User: The target is the Sigma70_r4_2 domain of RNA polymerase from Tuwongella immobilis.

Target sequence: MEESEWARLLKPLTPHQRKILSLRYRIGLSEKEVAIMLGLSESTIGTTCAHCIRELRSLFSHTNTRLAAAS

Starting antibody Fv, numbered sequentially along each chain: VH: QVQLVESGGGVVQPGRSLRLSCAASGFTISSYNMHWVRQTTGKGLEWVAIIYSREGLKYYADSVKGRLTISRDNSKNTLYLQMNSLRVEDTALYYCARQDLTYGDDDYSLLIWGQGTMVTVSS VL: DIQMTQSPSTLSASVGDRVTITCRASQSVFDDLAWYQQKPGKAPNLLIYKASTLQSGVPSRFSGSGSGTEFTLTISSLQPDDFATYYCQQSFLLLTFGQGTRVEIK

Predicted complex (target, then binder):
């Protein structure tokens, strides 16, 4: 995925959250590696990723539903 | 009080090996992320490697992967760079540097530097 | 690898001039950017971290700005002590330095 497309998808998130997701999913580092790199616990990385994915899924689901209804 | 002193540089032929040392004083080396950075007049500063305080995780610049190895000996409070299969382009002044924890968990700014040790690789 | 490109490579300026050096990243590095000053025969000195935070002991004539892919180091009134080479460094993914900017005082 292109970096600009990635940045667009993550725009609703905080800069901190975007950094974590970028390292985890665009770069492909493990939760442990990201935790060590950022000086956080693995559970913090896992919880943050799960929260962010849930938030993005919710936002996209509402957007798609509204677009489908309008068309 | 806090000091880093590099040593072990010299003139070597291509294909040979060399081990650089970085003696730390005034702090415990295993408590910090430690780096090697090298410098030439042509390329300026080039980051080489990191060893994390946490679990000894290591990463390298692509230009040195598989040839250079960062390590530490906590009993001697010393950082090392093992340099194998040396090439002419490895000719540089090698610094060790300490990442400062007080800037936060995601700030990799390098505040404490040694004065460097020179490595010259020539036929 | 994230590439860092500084401009200009060399600049000449007079004491009292406002000097601006730019640094561009090949992808977003957020605010994970530092600036260093290096004088001949010395190790680099940290000037600015997190794009805009001035390191303790650094004169207030130095300032940093920017985020994402474009960053600027500014010296508001160049002093004789500011003759040096300046480097930017990203730390979002490992570390990469810019190629450096040599500031010459006329």
């Amino acid at each position: 995925m292109e970096e600009s497309e990635w940045a667009r998808l993550l725009k609703p998130l905080t800069p901190h959250q975007r950094k974590i997701l970028s390292l985890r999913y665009r770069i492909g580092l493990s939760e442990k590696e990201v935790a060590i790199m950022l000086g956080l616990s693995e559970s913090t990385i896992g919880t943050t990723c799960a929260h962010c994915i849930r938030e993005l899924r919710s936002l996209f689901s509402h957007t798609n539903t509204r677009l489908a209804a309008a068309s | 009080q806090v000091q880093l002193v590099e040593s072990g540089g010299g003139v070597v032929q291509p294909g040979r090996s060399l081990r650089l040392s970085c003696a730390a004083s005034g702090f415990t080396i295993s408590s910090y992320n430690m780096h090697w950075v090298r410098q030439t007049t042509g390329k300026g500063l080039e980051w080489v490697a990191i060893i994390y305080s946490r679990e000894g995780l290591k990463y390298y610049a692509d230009s040195v992967k598989g040839r250079l190895t960062i390590s530490r000996d906590n009993s001697k409070n010393t950082l090392y760079l093992q340099m194998n299969s040396l090439r002419v382009e490895d000719t540089a002044l090698y610094y060790c540097a300490r990442q400062d924890l007080t800037y936060g968990d995601d700030d990799y700014s390098l505040l404490i530097w040694g004065q460097g040790t020179m490595v010259t690789v020539s036929s | 690898d994230i590439q860092m490109t500084q401009s200009p490579s060399t600049l000449s300026a007079s004491v009292g001039d406002r000097v601006t050096i730019t640094c561009r990243a090949s992808q977003s590095v957020f605010d994970d950017l530092a600036w260093y000053q290096q004088k001949p025969g010395k190790a680099p000195n940290l000037l600015i971290y997190k794009a805009s935070t001035l390191q303790s002991g650094v004169p207030s004539r130095f300032s940093g700005s920017g985020s994402g892919t474009e960053f600027t180091l500014t010296i508001s009134s160049l002093q004789p002590d500011d003759f040096a080479t300046y480097y930017c460094q990203q730390s979002f993914l490992l570390l990469t330095f810019g190629q450096g900017t040599r500031v010459e005082i006329k």

All structures and outcomes here are computed predictions, not laboratory measurements.

What does heavy Y59N do in CDR-H2?

Reply: It is predicted to weaken binding greatly. Heavy Y59 hydrogen-bonds to target E33 and rests against target M37. With asparagine, the complex cannot be modelled reliably, perhaps because the short side chain supplies neither the reach nor the ring surface.

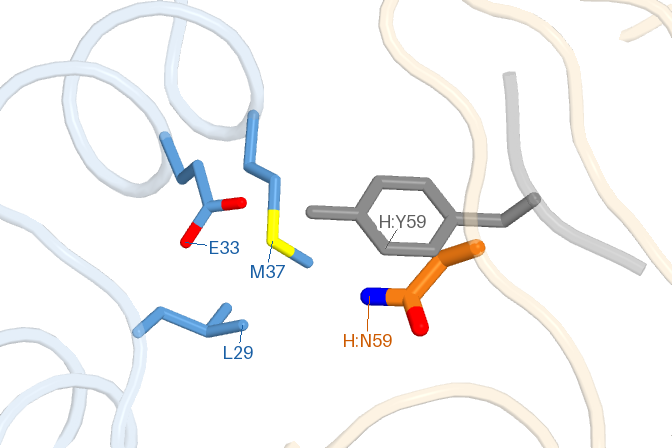
Heavy Y59N, with the old side chain gray, the new one orange, and target L29, E33 and M37 blue. Throughout, dashed lines are the polar contacts of just the one model drawn; a bond that most other predictions lack is treated as absent in the text.

User: What about heavy Y108F in CDR-H3?

Reply: Computed binding goes down sharply. The tyrosine hydrogen-bonds to the backbone of target M37, and the phenylalanine variant has no dependable placement. Since only the hydroxyl is removed, that bond probably helps seat the starting design.

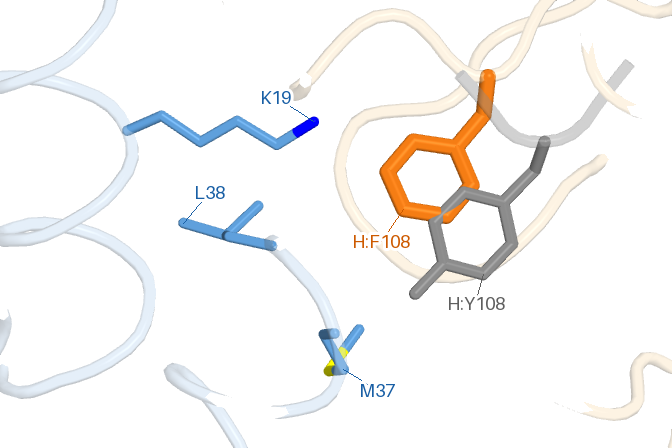
Heavy Y108F beside target K19, M37 and L38.

User: And light F92L in CDR-L3?

Reply: The calculation disfavors it. Phenylalanine lies against target K19, S22 and L23 along a helix. Leucine keeps two of these but loses target S22, suggesting that it covers the surface less well. A new hydrogen bond from heavy R54 to the backbone of target A35 does not compensate.

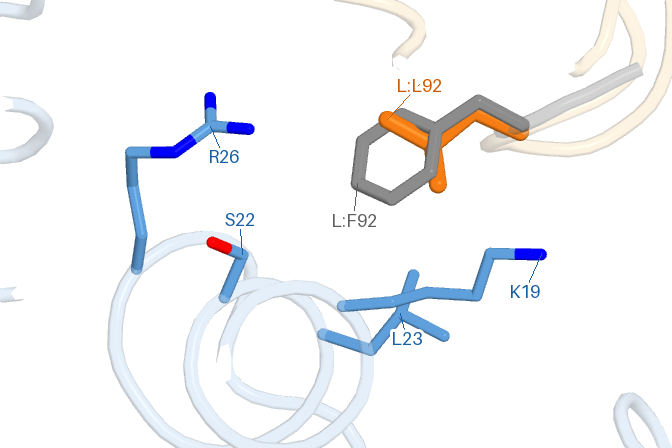
Light F92L with target K19, S22, L23 and R26.

User: How does heavy R54L fare in CDR-H2?

Reply: Predicted binding is much weaker. Arginine touches target A35 and I36 and hydrogen-bonds to the backbone of target L40, where a helix gives way to a loop. A leucine side chain cannot donate that bond, which may be why the antibody's position becomes uncertain.

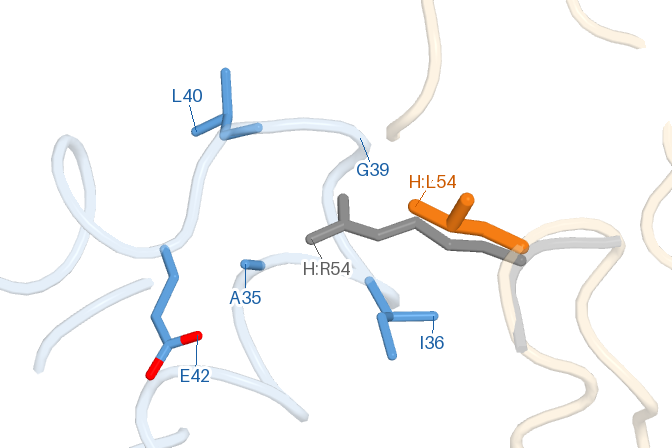
Heavy R54L near target A35, I36, G39, L40 and E42.

User: What happens with light K50Q in CDR-L2?

Reply: Computed binding is about the same, so the starting design remains the running best. The lysine sits near another positive charge, target K19, whereas glutamine makes no lasting contact. Any repulsion it relieves appears minor.

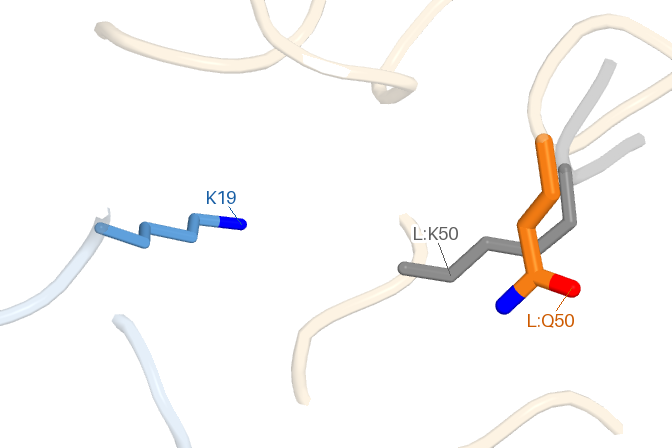
Light K50Q and target K19.

User: And heavy L110K in CDR-H3?

Reply: This mutation is predicted to strengthen binding and is carried forward in the running best. Neither leucine nor lysine holds a target contact here. Elsewhere, heavy R54 gains a hydrogen bond to the backbone of target A35, and light F92 reaches target I27. The effect may be indirect, but the contacts do not show how it arises.

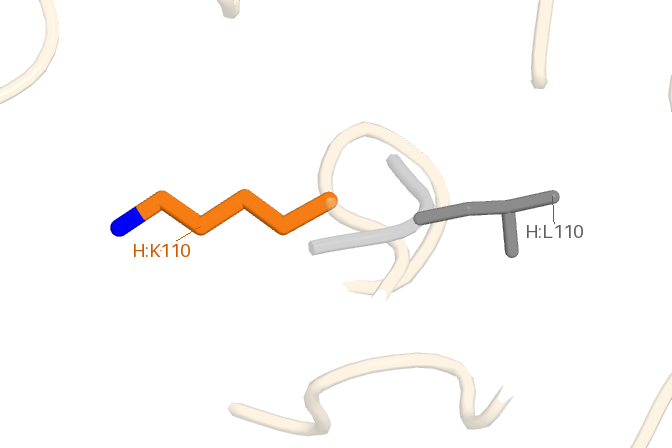
Heavy L110K, with the old binder overlaid on the new pose and no target residue close enough to draw.

User: What about heavy D105N in CDR-H3 together with light D32Q in CDR-L1?

Reply: The pair is strongly disfavored by the calculation, which finds no trustworthy arrangement for the complex. Each mutation removes a negative charge. In the running best, heavy D105 has no stable contact, while light D32 forms a salt bridge with target K19. Losing that bridge is the likelier cause, though neither mutation is tested alone.

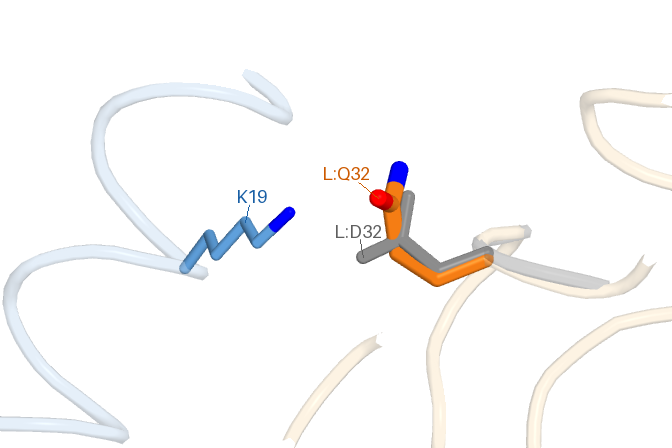
Light D32Q near target K19, with the variant overlaid on the earlier design's pose.

User: How do light F30L in CDR-L1 and light L93I in CDR-L3 do together?

Reply: Computed binding goes up substantially, and both join heavy L110K in the running best. Light F30 touches target R18 and S22, whereas its leucine replacement meets target K19. Light L93 touches only target I27, while isoleucine also reaches target L23 and L29. Light D32 gains packing against target K19, and heavy E55 loses its salt bridge with target K32.

Isoleucine branches closer to the backbone than leucine and may fit this hydrophobic patch better, but the credit cannot be divided between the mutations.

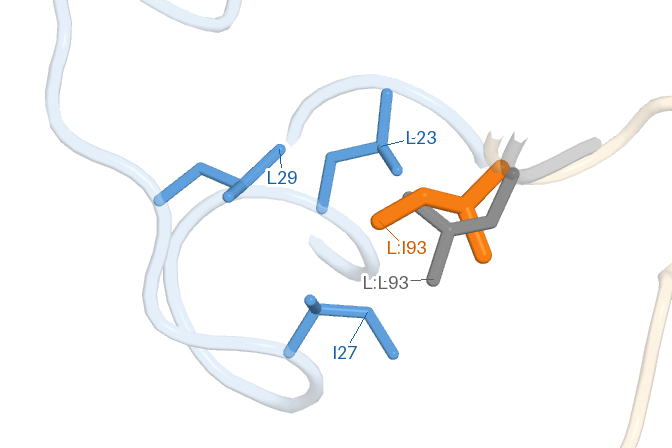
Light L93I with target L23, I27 and L29.

User: What do heavy L101Y in CDR-H3 and light Q55E in CDR-L2 do?

Reply: Together they leave predicted binding essentially unchanged, and neither is kept. Heavy position 101 only grazes target M37 as either leucine or tyrosine. Light position 55 has no persistent target partner, with or without the charge.

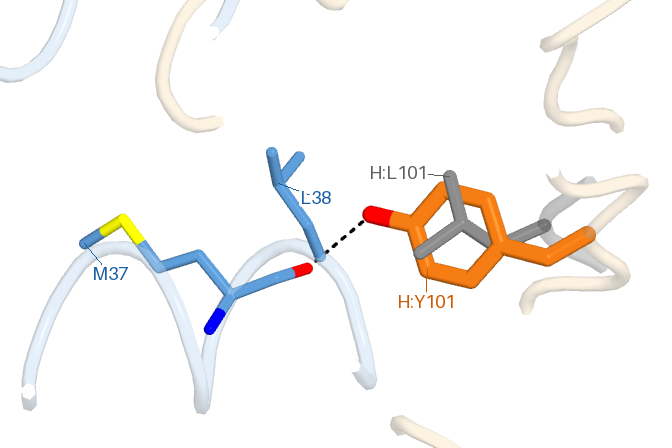
Heavy L101Y beside target M37 and L38.

User: And heavy L101Y alone?

Reply: The calculation has no clear preference, so leucine stays. A faint contact with target M37 becomes a faint one with target L38, and light I93 loses touch with target I27. The larger ring seems to find little extra surface to cover.

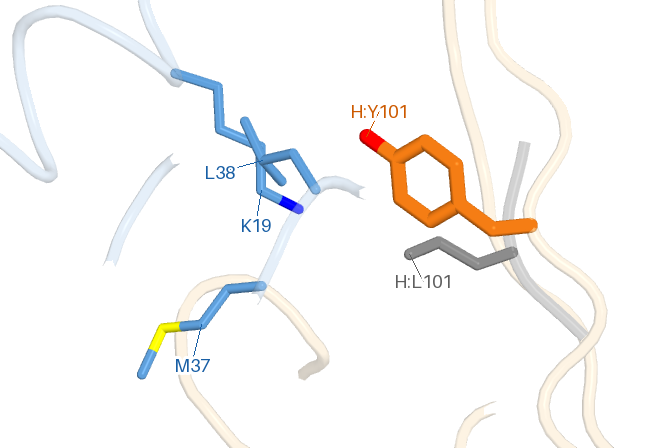
Heavy L101Y with target K19, M37 and L38.

User: What about heavy T102R, next along the loop?

Reply: Computed binding holds level, and the running best stands. Neither threonine nor arginine consistently engages the target. The salt bridge between heavy E55 and target K32 returns without an evident benefit.

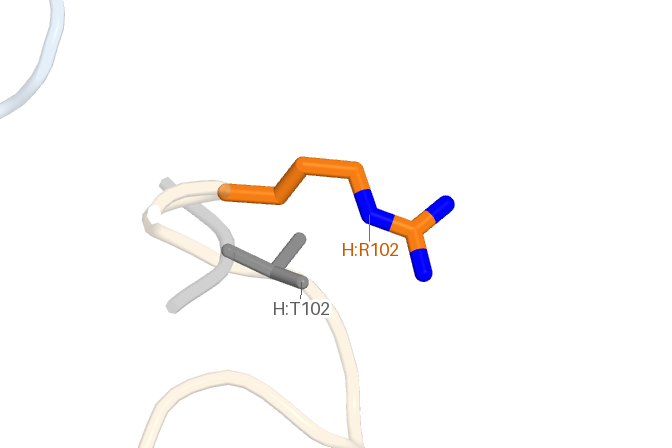
Heavy T102R, with no target residue near enough to show.

User: How about light Q27R in CDR-L1 with light F92I?

Reply: This variant is predicted to weaken binding severely, and its geometry is too uncertain to assign contacts. In the running best, light Q27 hydrogen-bonds to target R26, and light F92 spans target K19, S22, L23, R26 and I27. Arginine could repel target R26, and isoleucine lacks the ring's broad face. Either or both could be responsible.

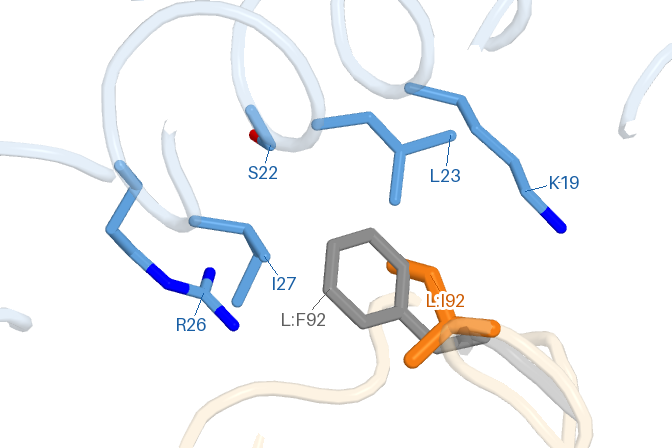
Light F92I overlaid on the earlier design's pose, with target K19, S22, L23, R26 and I27.

User: What does light Q55E do by itself?

Reply: It makes no appreciable difference to computed binding and is not kept. Neither glutamine nor glutamate maintains a target contact, so the added charge apparently has no partner.

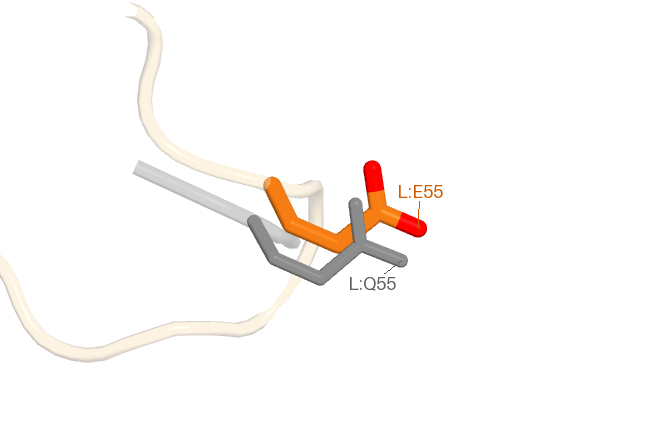
Light Q55E, with no target residue within drawing range.

User: And light F92H?

Reply: The calculation heavily disfavors it. Histidine still lies against target K19 and L23 and hydrogen-bonds to target S22, but loses phenylalanine's contacts with target R26 and I27. Gains elsewhere do not offset this: heavy E55 pairs with target K32, light L30 touches target R18, and light I93 touches target M37. Taken with the leucine and isoleucine variants, this suggests a site suited to a ring that is both large and nonpolar.

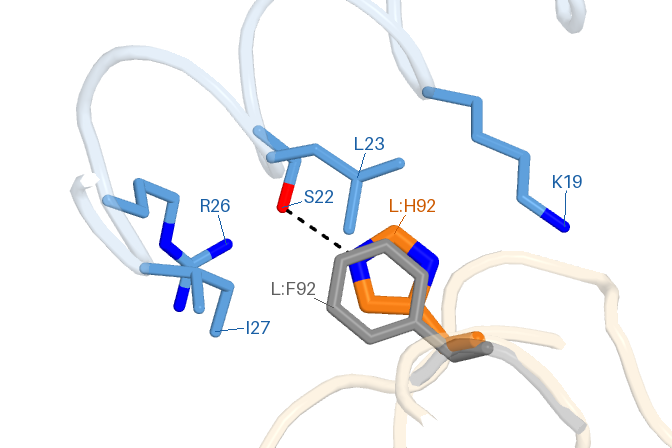
Light F92H among target K19, S22, L23, R26 and I27.

User: What happens with heavy Y52H in CDR-H2 plus heavy Y103R in CDR-H3?

Reply: Computed binding goes down. Histidine preserves heavy Y52's contacts with target I36 and M37, but arginine loses those of heavy Y103 with target H16 and L38. Heavy R54 also loses its hold on target A35 and I36, and heavy Y59 its hydrogen bond to target E33, although light I93 gains target M37. Lost aromatic packing and a disturbed CDR-H2 are both plausible causes, and this variant cannot separate them.

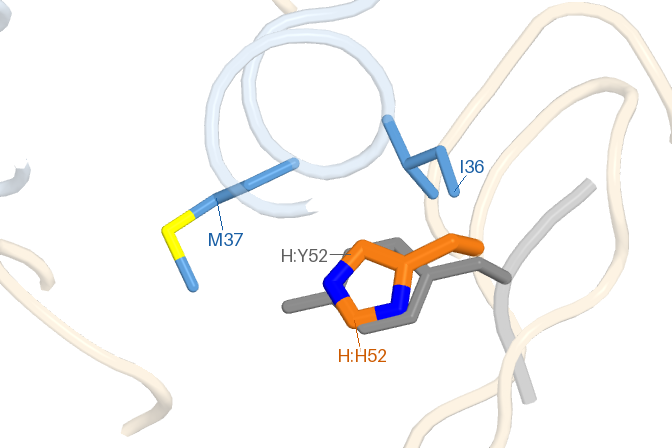
Heavy Y52H against target I36 and M37.

User: Which design is best overall?

Reply: The one carrying heavy L110K, light F30L and light L93I. It is predicted to bind much more strongly than the start, with a confidently modelled interface.

Final sequence: VH: QVQLVESGGGVVQPGRSLRLSCAASGFTISSYNMHWVRQTTGKGLEWVAIIYSREGLKYYADSVKGRLTISRDNSKNTLYLQMNSLRVEDTALYYCARQDLTYGDDDYSKLIWGQGTMVTVSS VL: DIQMTQSPSTLSASVGDRVTITCRASQSVLDDLAWYQQKPGKAPNLLIYKASTLQSGVPSRFSGSGSGTEFTLTISSLQPDDFATYYCQQSFILLTFGQGTRVEIK

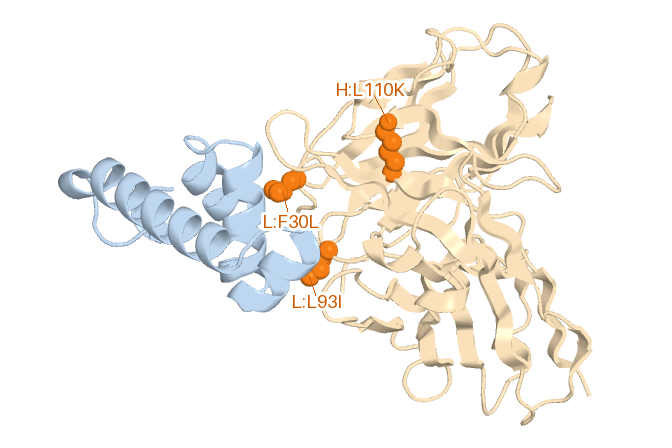
The whole final complex, with the target pale blue, the binder pale orange, and side chains that differ from the start as orange spheres.

User: What does this target want from a binder?

Reply: The predictions favor nonpolar packing on two patches, each bordered by polar partners. For target K19 through L29, they favor phenylalanine at light 92 and the combination of leucine at light 30 with isoleucine at light 93. Acidic light D32 pairs with target K19, and neutral light Q27 with target R26, though both are tested only in double mutations.

For target E33 through L40, they favor tyrosine at heavy 59 and arginine at heavy 54, which combine packing with hydrogen bonds. Tyrosines at heavy 52 and 103 cover target I36, M37 and L38. Heavy Y108's hydroxyl is favored in the starting design, although its bond is not among the final contacts.

The predictions argue against shrinking light F92 or making it polar, and against removing those hydrogen-bonding groups. Mutations at positions with little target contact mostly change nothing, with heavy L110K the exception, and added salt bridges or hydrogen bonds do not guarantee stronger computed binding.